The target is a bacterial PqqD family protein.

Target sequence: MKPETRLGPNTADVAAKVIDGEAIIMNLANGLYFSMDEVGSAVWEMVEAGFSLGEMSDRLQARYDADRETIAGDVNRIAQQLLDEGLVVETEADAPLNDGPGGDGGGGSYAAPTLNRYDDMADLLALDPPMPGLGALPE

Starting nanobody, numbered sequentially along the chain: DVQLVESGGGLVQPGGSLRLSCAASESSFGGYAAAWYRQGPGEQRELVAVILATDVSFYADSVKGRFTISRDNAKNMVYLLMSNLRPEDTAVYYCNRNSGAPWGQGTQVTVSS

Modelled complex:
């Protein structure tokens, strides 16, 4: 994907929360849910804020102690995984919706983000319709 | 073979509190998503709360701020703490987990003055 690409949450099918540096993202269409910690949760918050992939890489480089090339490669990989799982859609926006997560001082320890996949909720959704409000922004 | 047993229901006044318990006979709730459902008189069963394998929880809008789902892996228990109960919360409450366990008998909650 190009650095100027902007992604947003697939709000039609997705419910998400970020709690204590962990993003939990549910695809209500198929009952799969996903987690990302630390760097991945910051990426999700920047997706919610409408940042481009290049802007995400800049923000992560300012916050963490990894080089730009490593970060940009990881951002591209995670963005593609999010897209492949139907968690995000490409947007036509030309600027972020807000300032996104806070930019901390540099030098934080960097770990490559991972998208952890869980399928154990699919059976619960098959028992009844999705809960009202699961497609809304999480509390 | 997993059996789920709900308990802790009863008759309470409006504004009261109850804690429901869900026990699995031969399995742990650790590593599984679990949920509470309810079915009121003449109504379809509805999902009330979910706790994910990650311990993150989600709630139906009608119970947000009043109900709390939790789990105790050491006791193999899932709980539903219900506060500020209303007459419309009157229902049989059921728990379940992933893998489609058979429904238990449920536990009756009746909110009446």
């Amino acid at each position: 994907m190009k650095p100027e690409t902007r992604l947003g949450p697939n709000t039609a099918d997705v419910a998400a929360k970020v709690i204590d540096g962990e993003a939990i993202i549910m695809n209500l269409a198929n009952g799969l849910y996903f987690s990302m910690d630390e760097v991945g949760s910051a990426v999700w918050e920047m997706v919610e804020a409408g940042f481009s992939l290049g802007e995400m890489s800049d923000r992560l480089q300012a916050r963490y102690d990894a080089d730009r090339e490593t970060i940009a490669g990881d951002v591209n990989r995670i963005a593609q995984q999010l897209l492949d799982e139907g968690l995000v859609v490409e947007t036509e926006a030309d600027a972020p919706l807000n300032d996104g997560p806070g930019g901390d001082g540099g030098g934080g320890s960097y770990a490559a983000p991972t998208l952890n996949r869980y399928d154990d909720m699919a059976d619960l959704l098959a028992l009844d319709p999705p809960m009202p409000g699961l497609g809304a922004l999480p509390e | 073979d997993v059996q789920l047993v709900e308990s802790g229901g009863g008759l309470v006044q409006p504004g009261g509190s109850l804690r429901l318990s869900c026990a699995a006979s031969e399995s742990s709730f650790g590593g599984y998503a679990a949920a509470w459902y309810r079915q009121g008189p003449g109504e379809q069963r509805e999902l009330v709360a979910v706790i994910l394998a990650t311990d993150v929880s989600f709630y139906a809008d009608s119970v947000k701020g009043r109900f709390t789902i939790s789990r105790d892996n050491a006791k193999n228990m899932v709980y539903l703490l219900m506060s500020n109960l209303r007459p419309e919360d009157t229902a049989v409450y059921y728990c379940n987990r992933n893998s489609g366990a058979p429904w238990g008998q449920g536990t009756q909650v009746t909110v009446s003055s």

All structures and effects here are computed: a prediction, not an assay, decides each outcome.

## Variant 1: position 58

The first swap is F to W at position 58 in CDR2, where the phenylalanine rests on target K17 and M26. Introducing it greatly decreases the binder's predicted affinity. No reliable pose emerges, perhaps because the larger ring does not fit this arrangement. The starting design remains the parent.

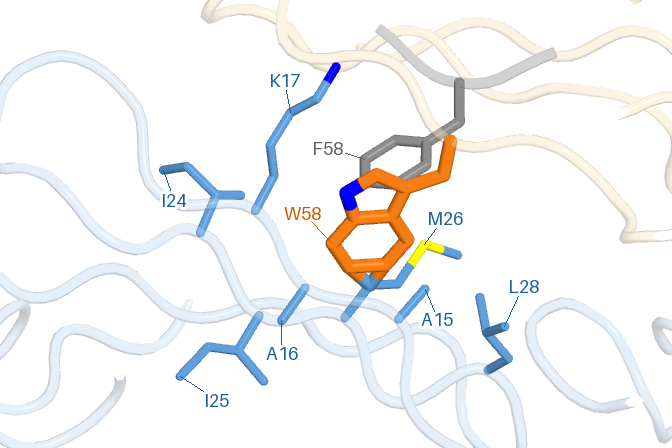
F to W at position 58 near target K17 and M26, with the old side chain gray, the new one orange and target residues blue. Dashes in these pictures mark polar contacts in a single prediction; the text goes by what most predictions agree on, which may be fewer bonds.

## Variant 2: position 59

Y to F at position 59 removes a hydroxyl from a CDR2 residue with no steady target contact. Predicted binding is preserved. F59 grazes target A136 and L137, while binder Y37 loses contact with target L127. The hydroxyl seems dispensable in this pose, and the parent stays.

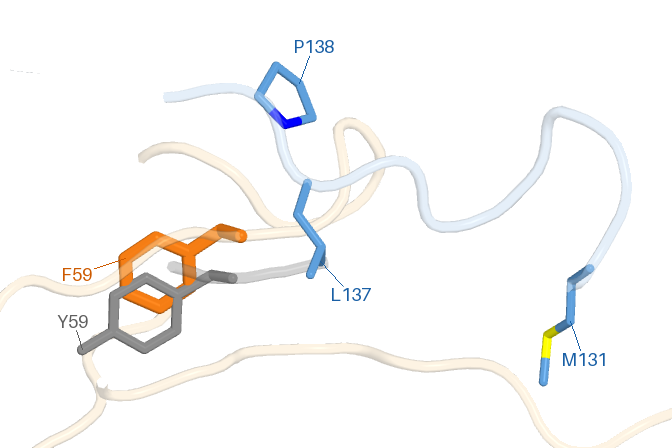
Y to F at position 59, with target M131, L137 and P138.

## Variant 3: positions 54 and 56

This variant pairs T to K at position 54 with V to A at position 56, both in CDR2. T54 lies against target I24 and Y118, and V56 against target I19 and I24. The variant is predicted to bind more strongly and becomes the parent.

K54 forms a salt bridge with target E22, and both new residues touch target I24. The pose shifts, moving binder V50 from target M121 to L125 and binder N96 from target L127 to L124. The charge pair is a plausible contributor, but neither swap is tested alone.

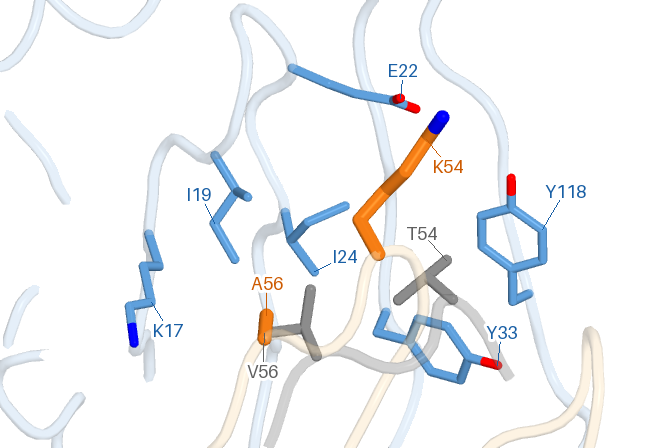
T to K at position 54 and V to A at position 56, with target I19, E22 and I24.

## Variant 4: positions 52 and 55

Next come L to P at position 52 and D to N at position 55. L52 sits on target I24, M26 and Y33, while D55 has no steady contact. Introducing the pair sharply lowers predicted affinity, with no dependable pose. Proline may sacrifice hydrophobic packing and distort CDR2, though the lost charge could also matter. The parent stays.

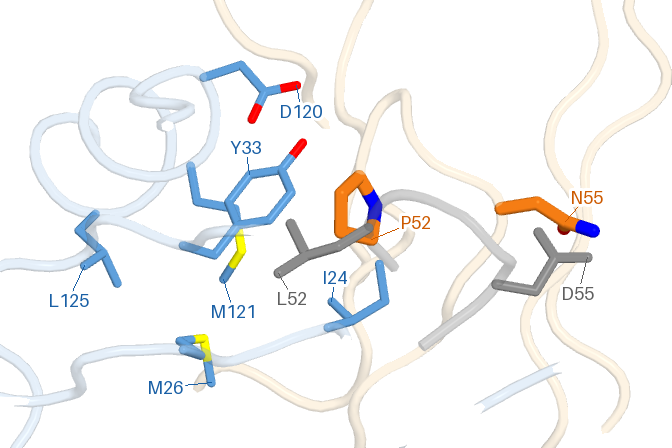
L to P at position 52 and D to N at position 55, with target I24, M26 and Y33.

## Variant 5: position 58

F to W at position 58 returns on the current parent, where F58 touches target A15, A16, M26, L134 and A136. Predicted binding is severely impaired, and again no pose is trustworthy. The swaps at 54 and 56 apparently do not suffice to accommodate tryptophan. The parent stays.

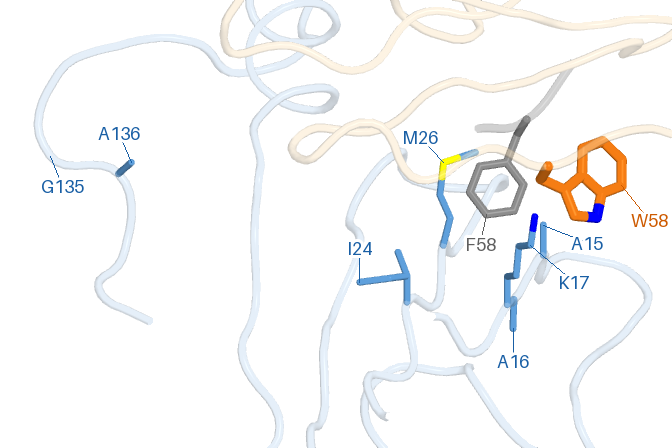
F to W at position 58, with target A15, A16, M26 and A136.

## Variant 6: position 98

N to V at position 98 replaces a CDR3 residue lying against target D120. This binder is expected to bind far more weakly than the parent and is dropped. It finds no convincing pose. A branched, nonpolar side chain may suit the acidic neighbor, or the loop's shape, less well than asparagine.

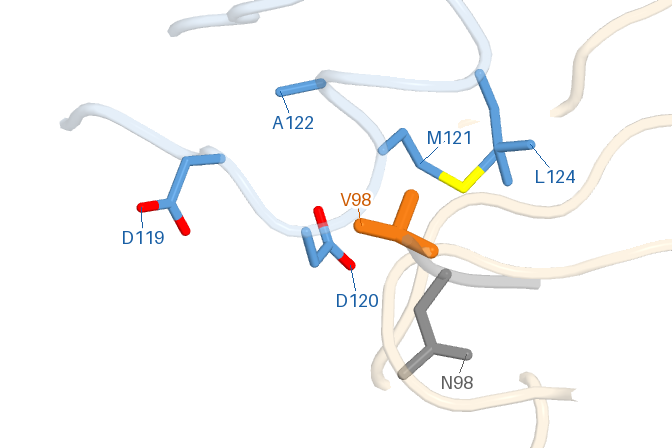
N to V at position 98, laid onto the parent's pose, with target D120 and L124.

## Variant 7: positions 34 and 59

A to M at position 34 in CDR1 accompanies Y to F at position 59. A34 grazes target M121. Y59 now touches target L137 and shares a backbone hydrogen bond with target G135. Introducing both greatly reduces predicted affinity and leaves the pose unresolved.

The tolerance of F59 in variant 2 casts suspicion on methionine's bulk, but position 59 has gained contacts since then. Neither swap is kept.

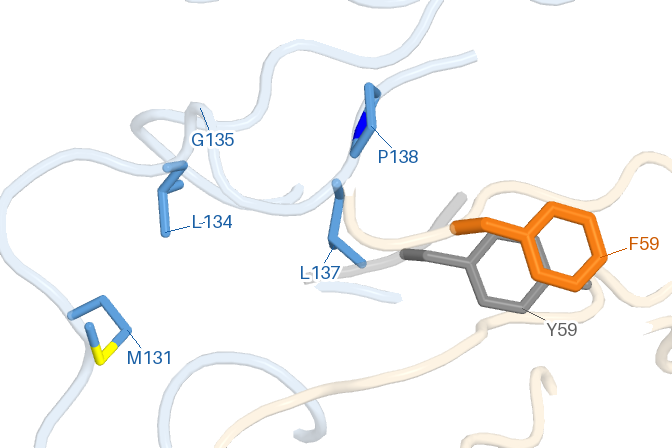
Y to F at position 59, with target G135 and L137.

## Variant 8: positions 56 and 99

The swaps are A to V at position 56 and S to N at position 99. A56 touches target I24. S99, in CDR3, lies against target D123 and hydrogen-bonds to the backbone of target D120, A122 and D123. Modelled binding is heavily impaired, with no reliable pose.

Asparagine may be too long for serine's bonding geometry, or the restored valine may crowd the shifted interface. The parent stays.

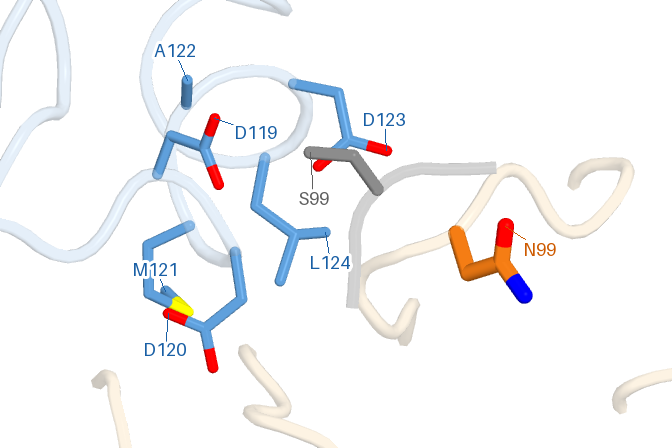
S to N at position 99, with target D120, A122 and D123.

## Variant 9: positions 56 and 98

A to V at position 56 now joins N to L at position 98, changing the residues that touch target I24 and D120, respectively. The variant is predicted to bind much more weakly and is discarded. Its pose is uncertain. A nonpolar residue at 98 may again be unsuitable, but V56 could share the responsibility.

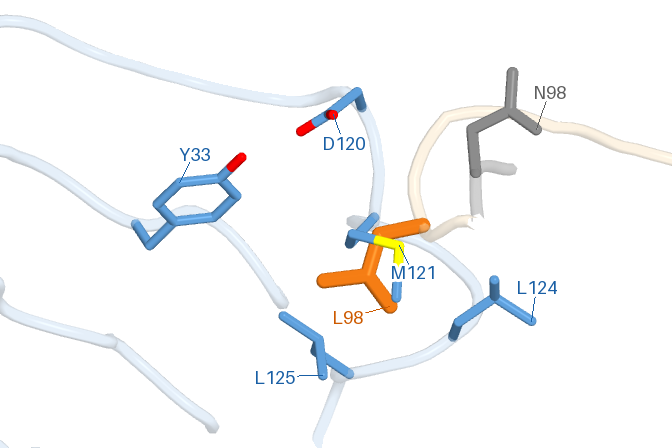
N to L at position 98, laid onto the parent's pose, with target D120, M121 and L124.

## Variant 10: position 32

Y to I at position 32 replaces a CDR1 ring that only brushes target D120. Introducing it increases predicted affinity, making this the new parent.

I32 itself just grazes target Y33. Elsewhere, binder K54 gains contact with target I19 and binder S99 adds a hydrogen bond to the target D120 backbone, while binder N98 loosens from D120. The benefit is probably indirect.

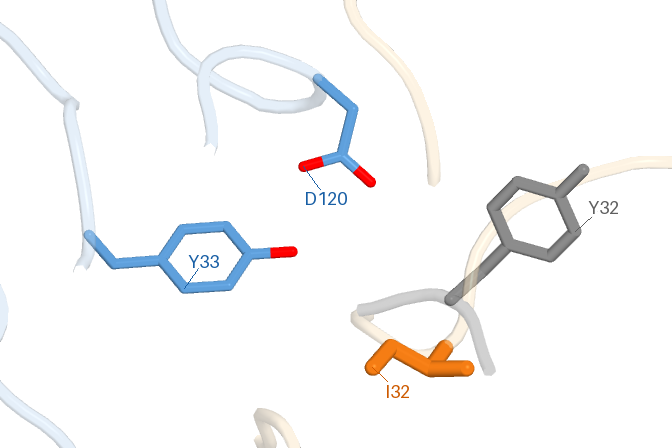
Y to I at position 32, with target Y33 and D120.

## Variant 11: position 98

N to S at position 98 shortens a side chain now in only faint contact with target D120 and L124. Predicted binding is greatly impaired, so the parent stays.

S98 lies closer against both residues, but the pose shifts. Binder V50 trades target L125 for M121, and binder L52 loses target I24. Since polar serine fares poorly too, asparagine may be holding CDR3 in a particular shape.

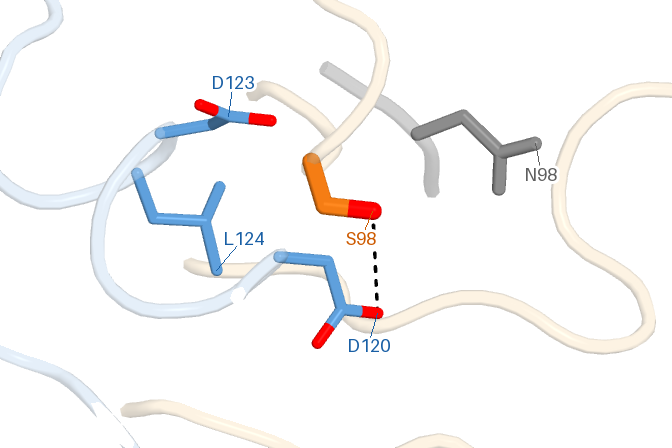
N to S at position 98, with target D120, D123 and L124.

## Variant 12: positions 57 and 99

This variant combines S to T at position 57 with S to G at position 99. S57 makes a backbone hydrogen bond to target K17, and S99 bonds to the backbone of target D120, A122 and D123. It is expected to bind far more weakly than the parent, and no credible pose appears.

Glycine removes a bonding hydroxyl and adds flexibility, while threonine adds a branch. Either could be responsible, and neither is kept.

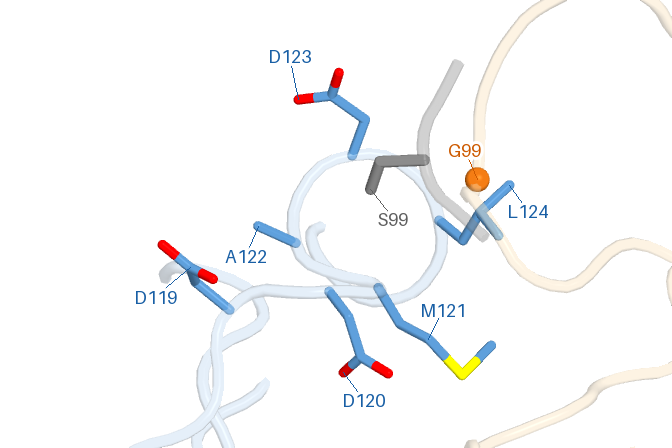
S to G at position 99, laid onto the parent's pose, with target D120, A122 and D123.

## Variant 13: positions 53 and 58

A to M at position 53 comes with F to W at position 58. A53 has only a glancing contact with target I24, while F58 covers target A15, A16, K17 and M26. Introducing the pair greatly increases predicted affinity, and it becomes the parent.

M53 reaches across target I24, Y33, S35 and Y118, a largely hydrophobic patch suited to a long, flexible side chain. W58 keeps the phenylalanine's partners. Methionine may anchor a pose that accepts the larger ring, but it is never tested alone, and I32 is also new since the earlier tryptophan variants.

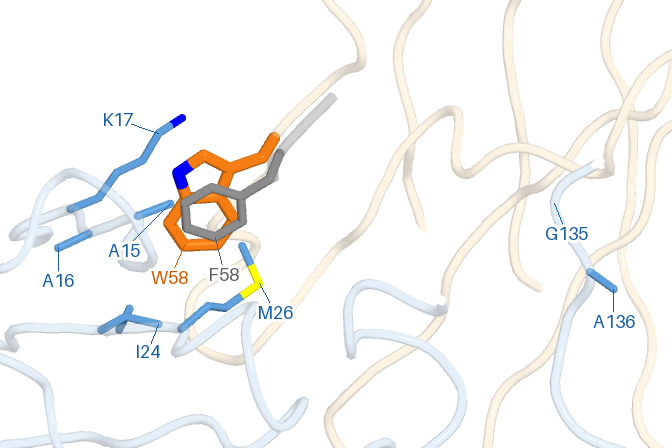
F to W at position 58, with target A15, A16, K17 and M26.

## Variant 14: position 54

K to R at position 54 exchanges the residue that touches target I19 and I24 and forms a salt bridge with target E22. Computed binding is preserved. R54 keeps the bridge and both isoleucine contacts, suggesting that either long, positive side chain serves. The parent retains lysine.

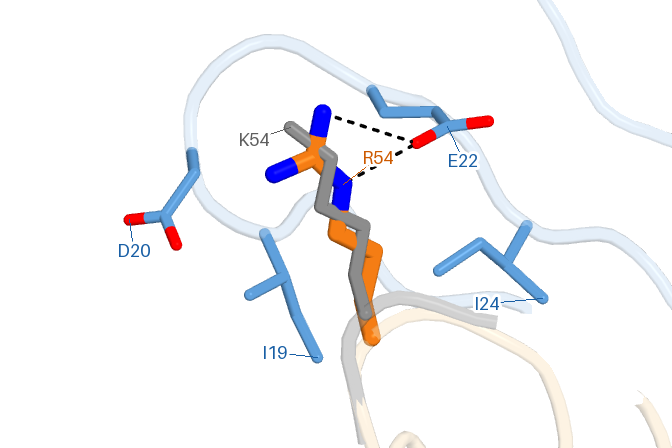
K to R at position 54, with target I19, E22 and I24.

## Variant 15: positions 35 and 54

The swaps are A to W at position 35, which brushes target M121, and K to F at position 54, the partner of target E22. This binder is predicted to bind much more weakly than the parent, with no settled pose. Phenylalanine cannot form the salt bridge, and tryptophan may overfill a tight space. Their effects cannot be separated, and both are dropped.

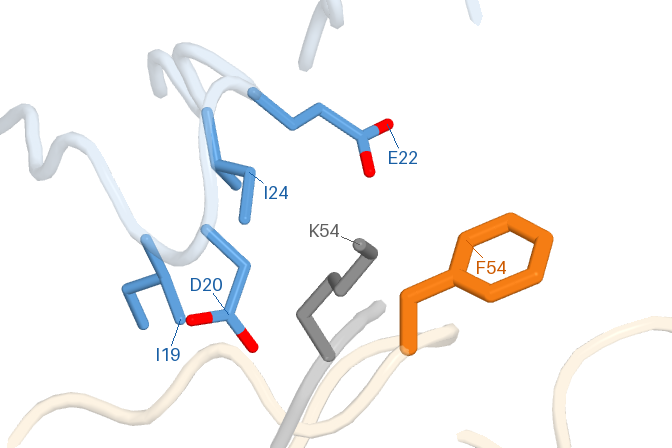
K to F at position 54, laid onto the parent's pose, with target I19, E22 and I24.

## Variant 16: position 32

I to Y at position 32 restores the original residue where isoleucine now rests on target Y118. Introducing it leaves predicted affinity about unchanged. Y32 touches target Y33 and Y118, so isoleucine's earlier advantage seems to depend on the surrounding design. The parent keeps I32.

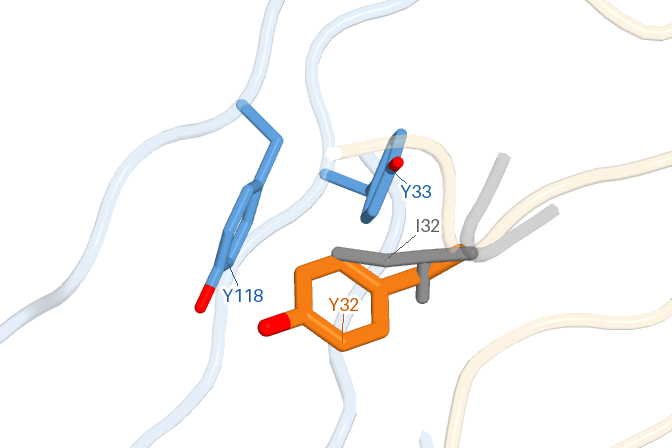
I to Y at position 32, with target Y33 and Y118.

## Variant 17: positions 50 and 56

V to I at position 50 and A to L at position 56 enlarge the CDR2 residues touching target L125 and I24, respectively. Modelled binding is severely impaired, and the parent stays.

I50 adds contact with target M26, and L56 with target K17. However, the pose shifts: binder S57 loses its hydrogen bond to K17, and binder W58 leaves target A15 and A16. The added bulk probably pries CDR2 off this strand.

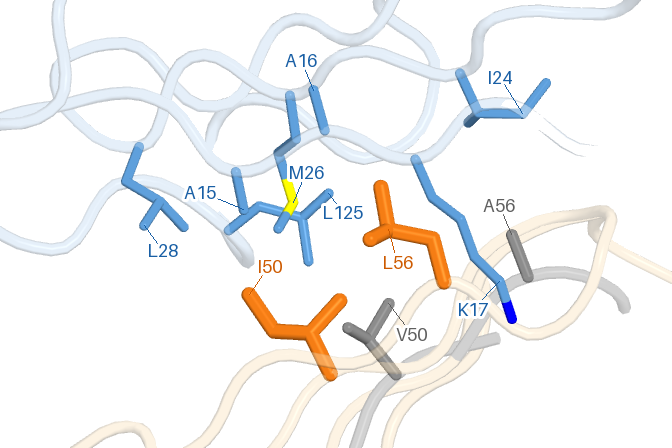
V to I at position 50 and A to L at position 56, with target K17, I24, M26 and L125.

## Variant 18: positions 33 and 52

A to L at position 33 is paired with L to F at position 52. Binder A33 sits against target Y33 and M121, and binder L52 against target I24, M26 and Y33. The variant is expected to bind far more weakly than the parent and is not kept.

It adopts a different pose, with L33 on target M26 and L28, and F52 on target A15, A16 and I24. One or both larger residues probably cannot fit the parent's arrangement.

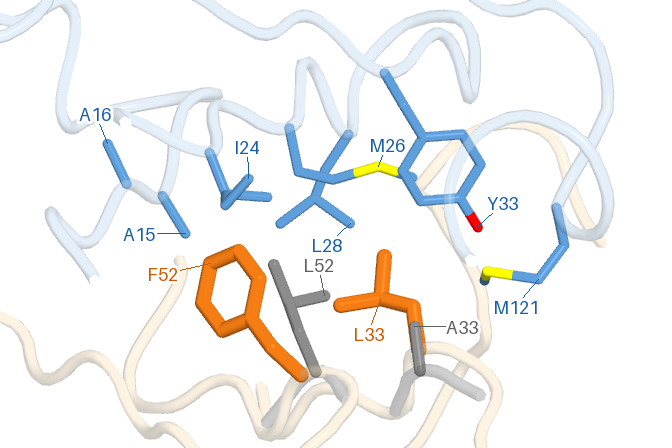
A to L at position 33 and L to F at position 52, with the parent laid onto the new pose and target A15, I24, M26 and L28 drawn.

## The resulting design

The best design is variant 13, which carries I32, M53, K54, A56 and W58. It has a confidently modelled interface and is predicted to bind far more strongly than the starting nanobody.

Final sequence: DVQLVESGGGLVQPGGSLRLSCAASESSFGGIAAAWYRQGPGEQRELVAVILMKDASWYADSVKGRFTISRDNAKNMVYLLMSNLRPEDTAVYYCNRNSGAPWGQGTQVTVSS

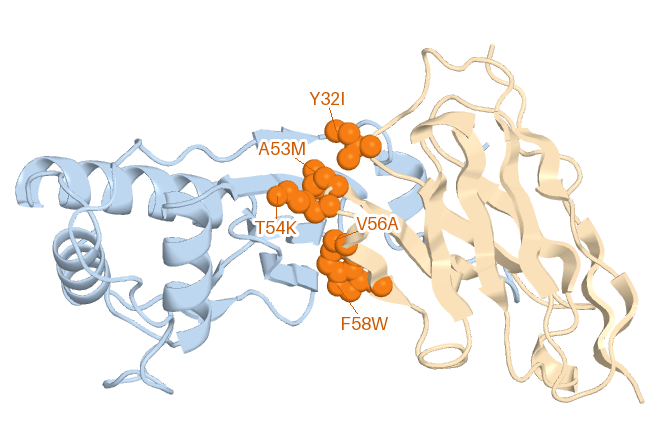
The final complex, with the target pale blue, the binder pale orange and the side chains that differ from the start as orange spheres.

## What the predictions favor

On the target's strands, the predictions favor hydrophobic packing by CDR2. Binder L52 and M53 cover the patch around target I24 and Y33, while a long, positive residue at 54, lysine or arginine, pairs with target E22. Binder S57 bonds through its backbone to target K17, and an aromatic residue at 58 covers target A15 to K17 and M26. Tryptophan there is favored only in the design that also has M53 and I32.

Along target D120 to L125, the preference is for serine at binder position 99 to bond to the backbone, with asparagine beside it at 98. Binder Y37, N96 and W103 surround target L124, and binder V50 meets target L125. Position 32 accepts isoleucine or tyrosine in the final setting.

The clearest thing to avoid is replacing N98. Added bulk at binder positions 33, 34, 35, 50 and 56, and replacements of L52, S57 or S99, also look unfavorable, though that evidence comes entirely from paired swaps. New contacts appear to be of little use when they displace the ones that hold the pose.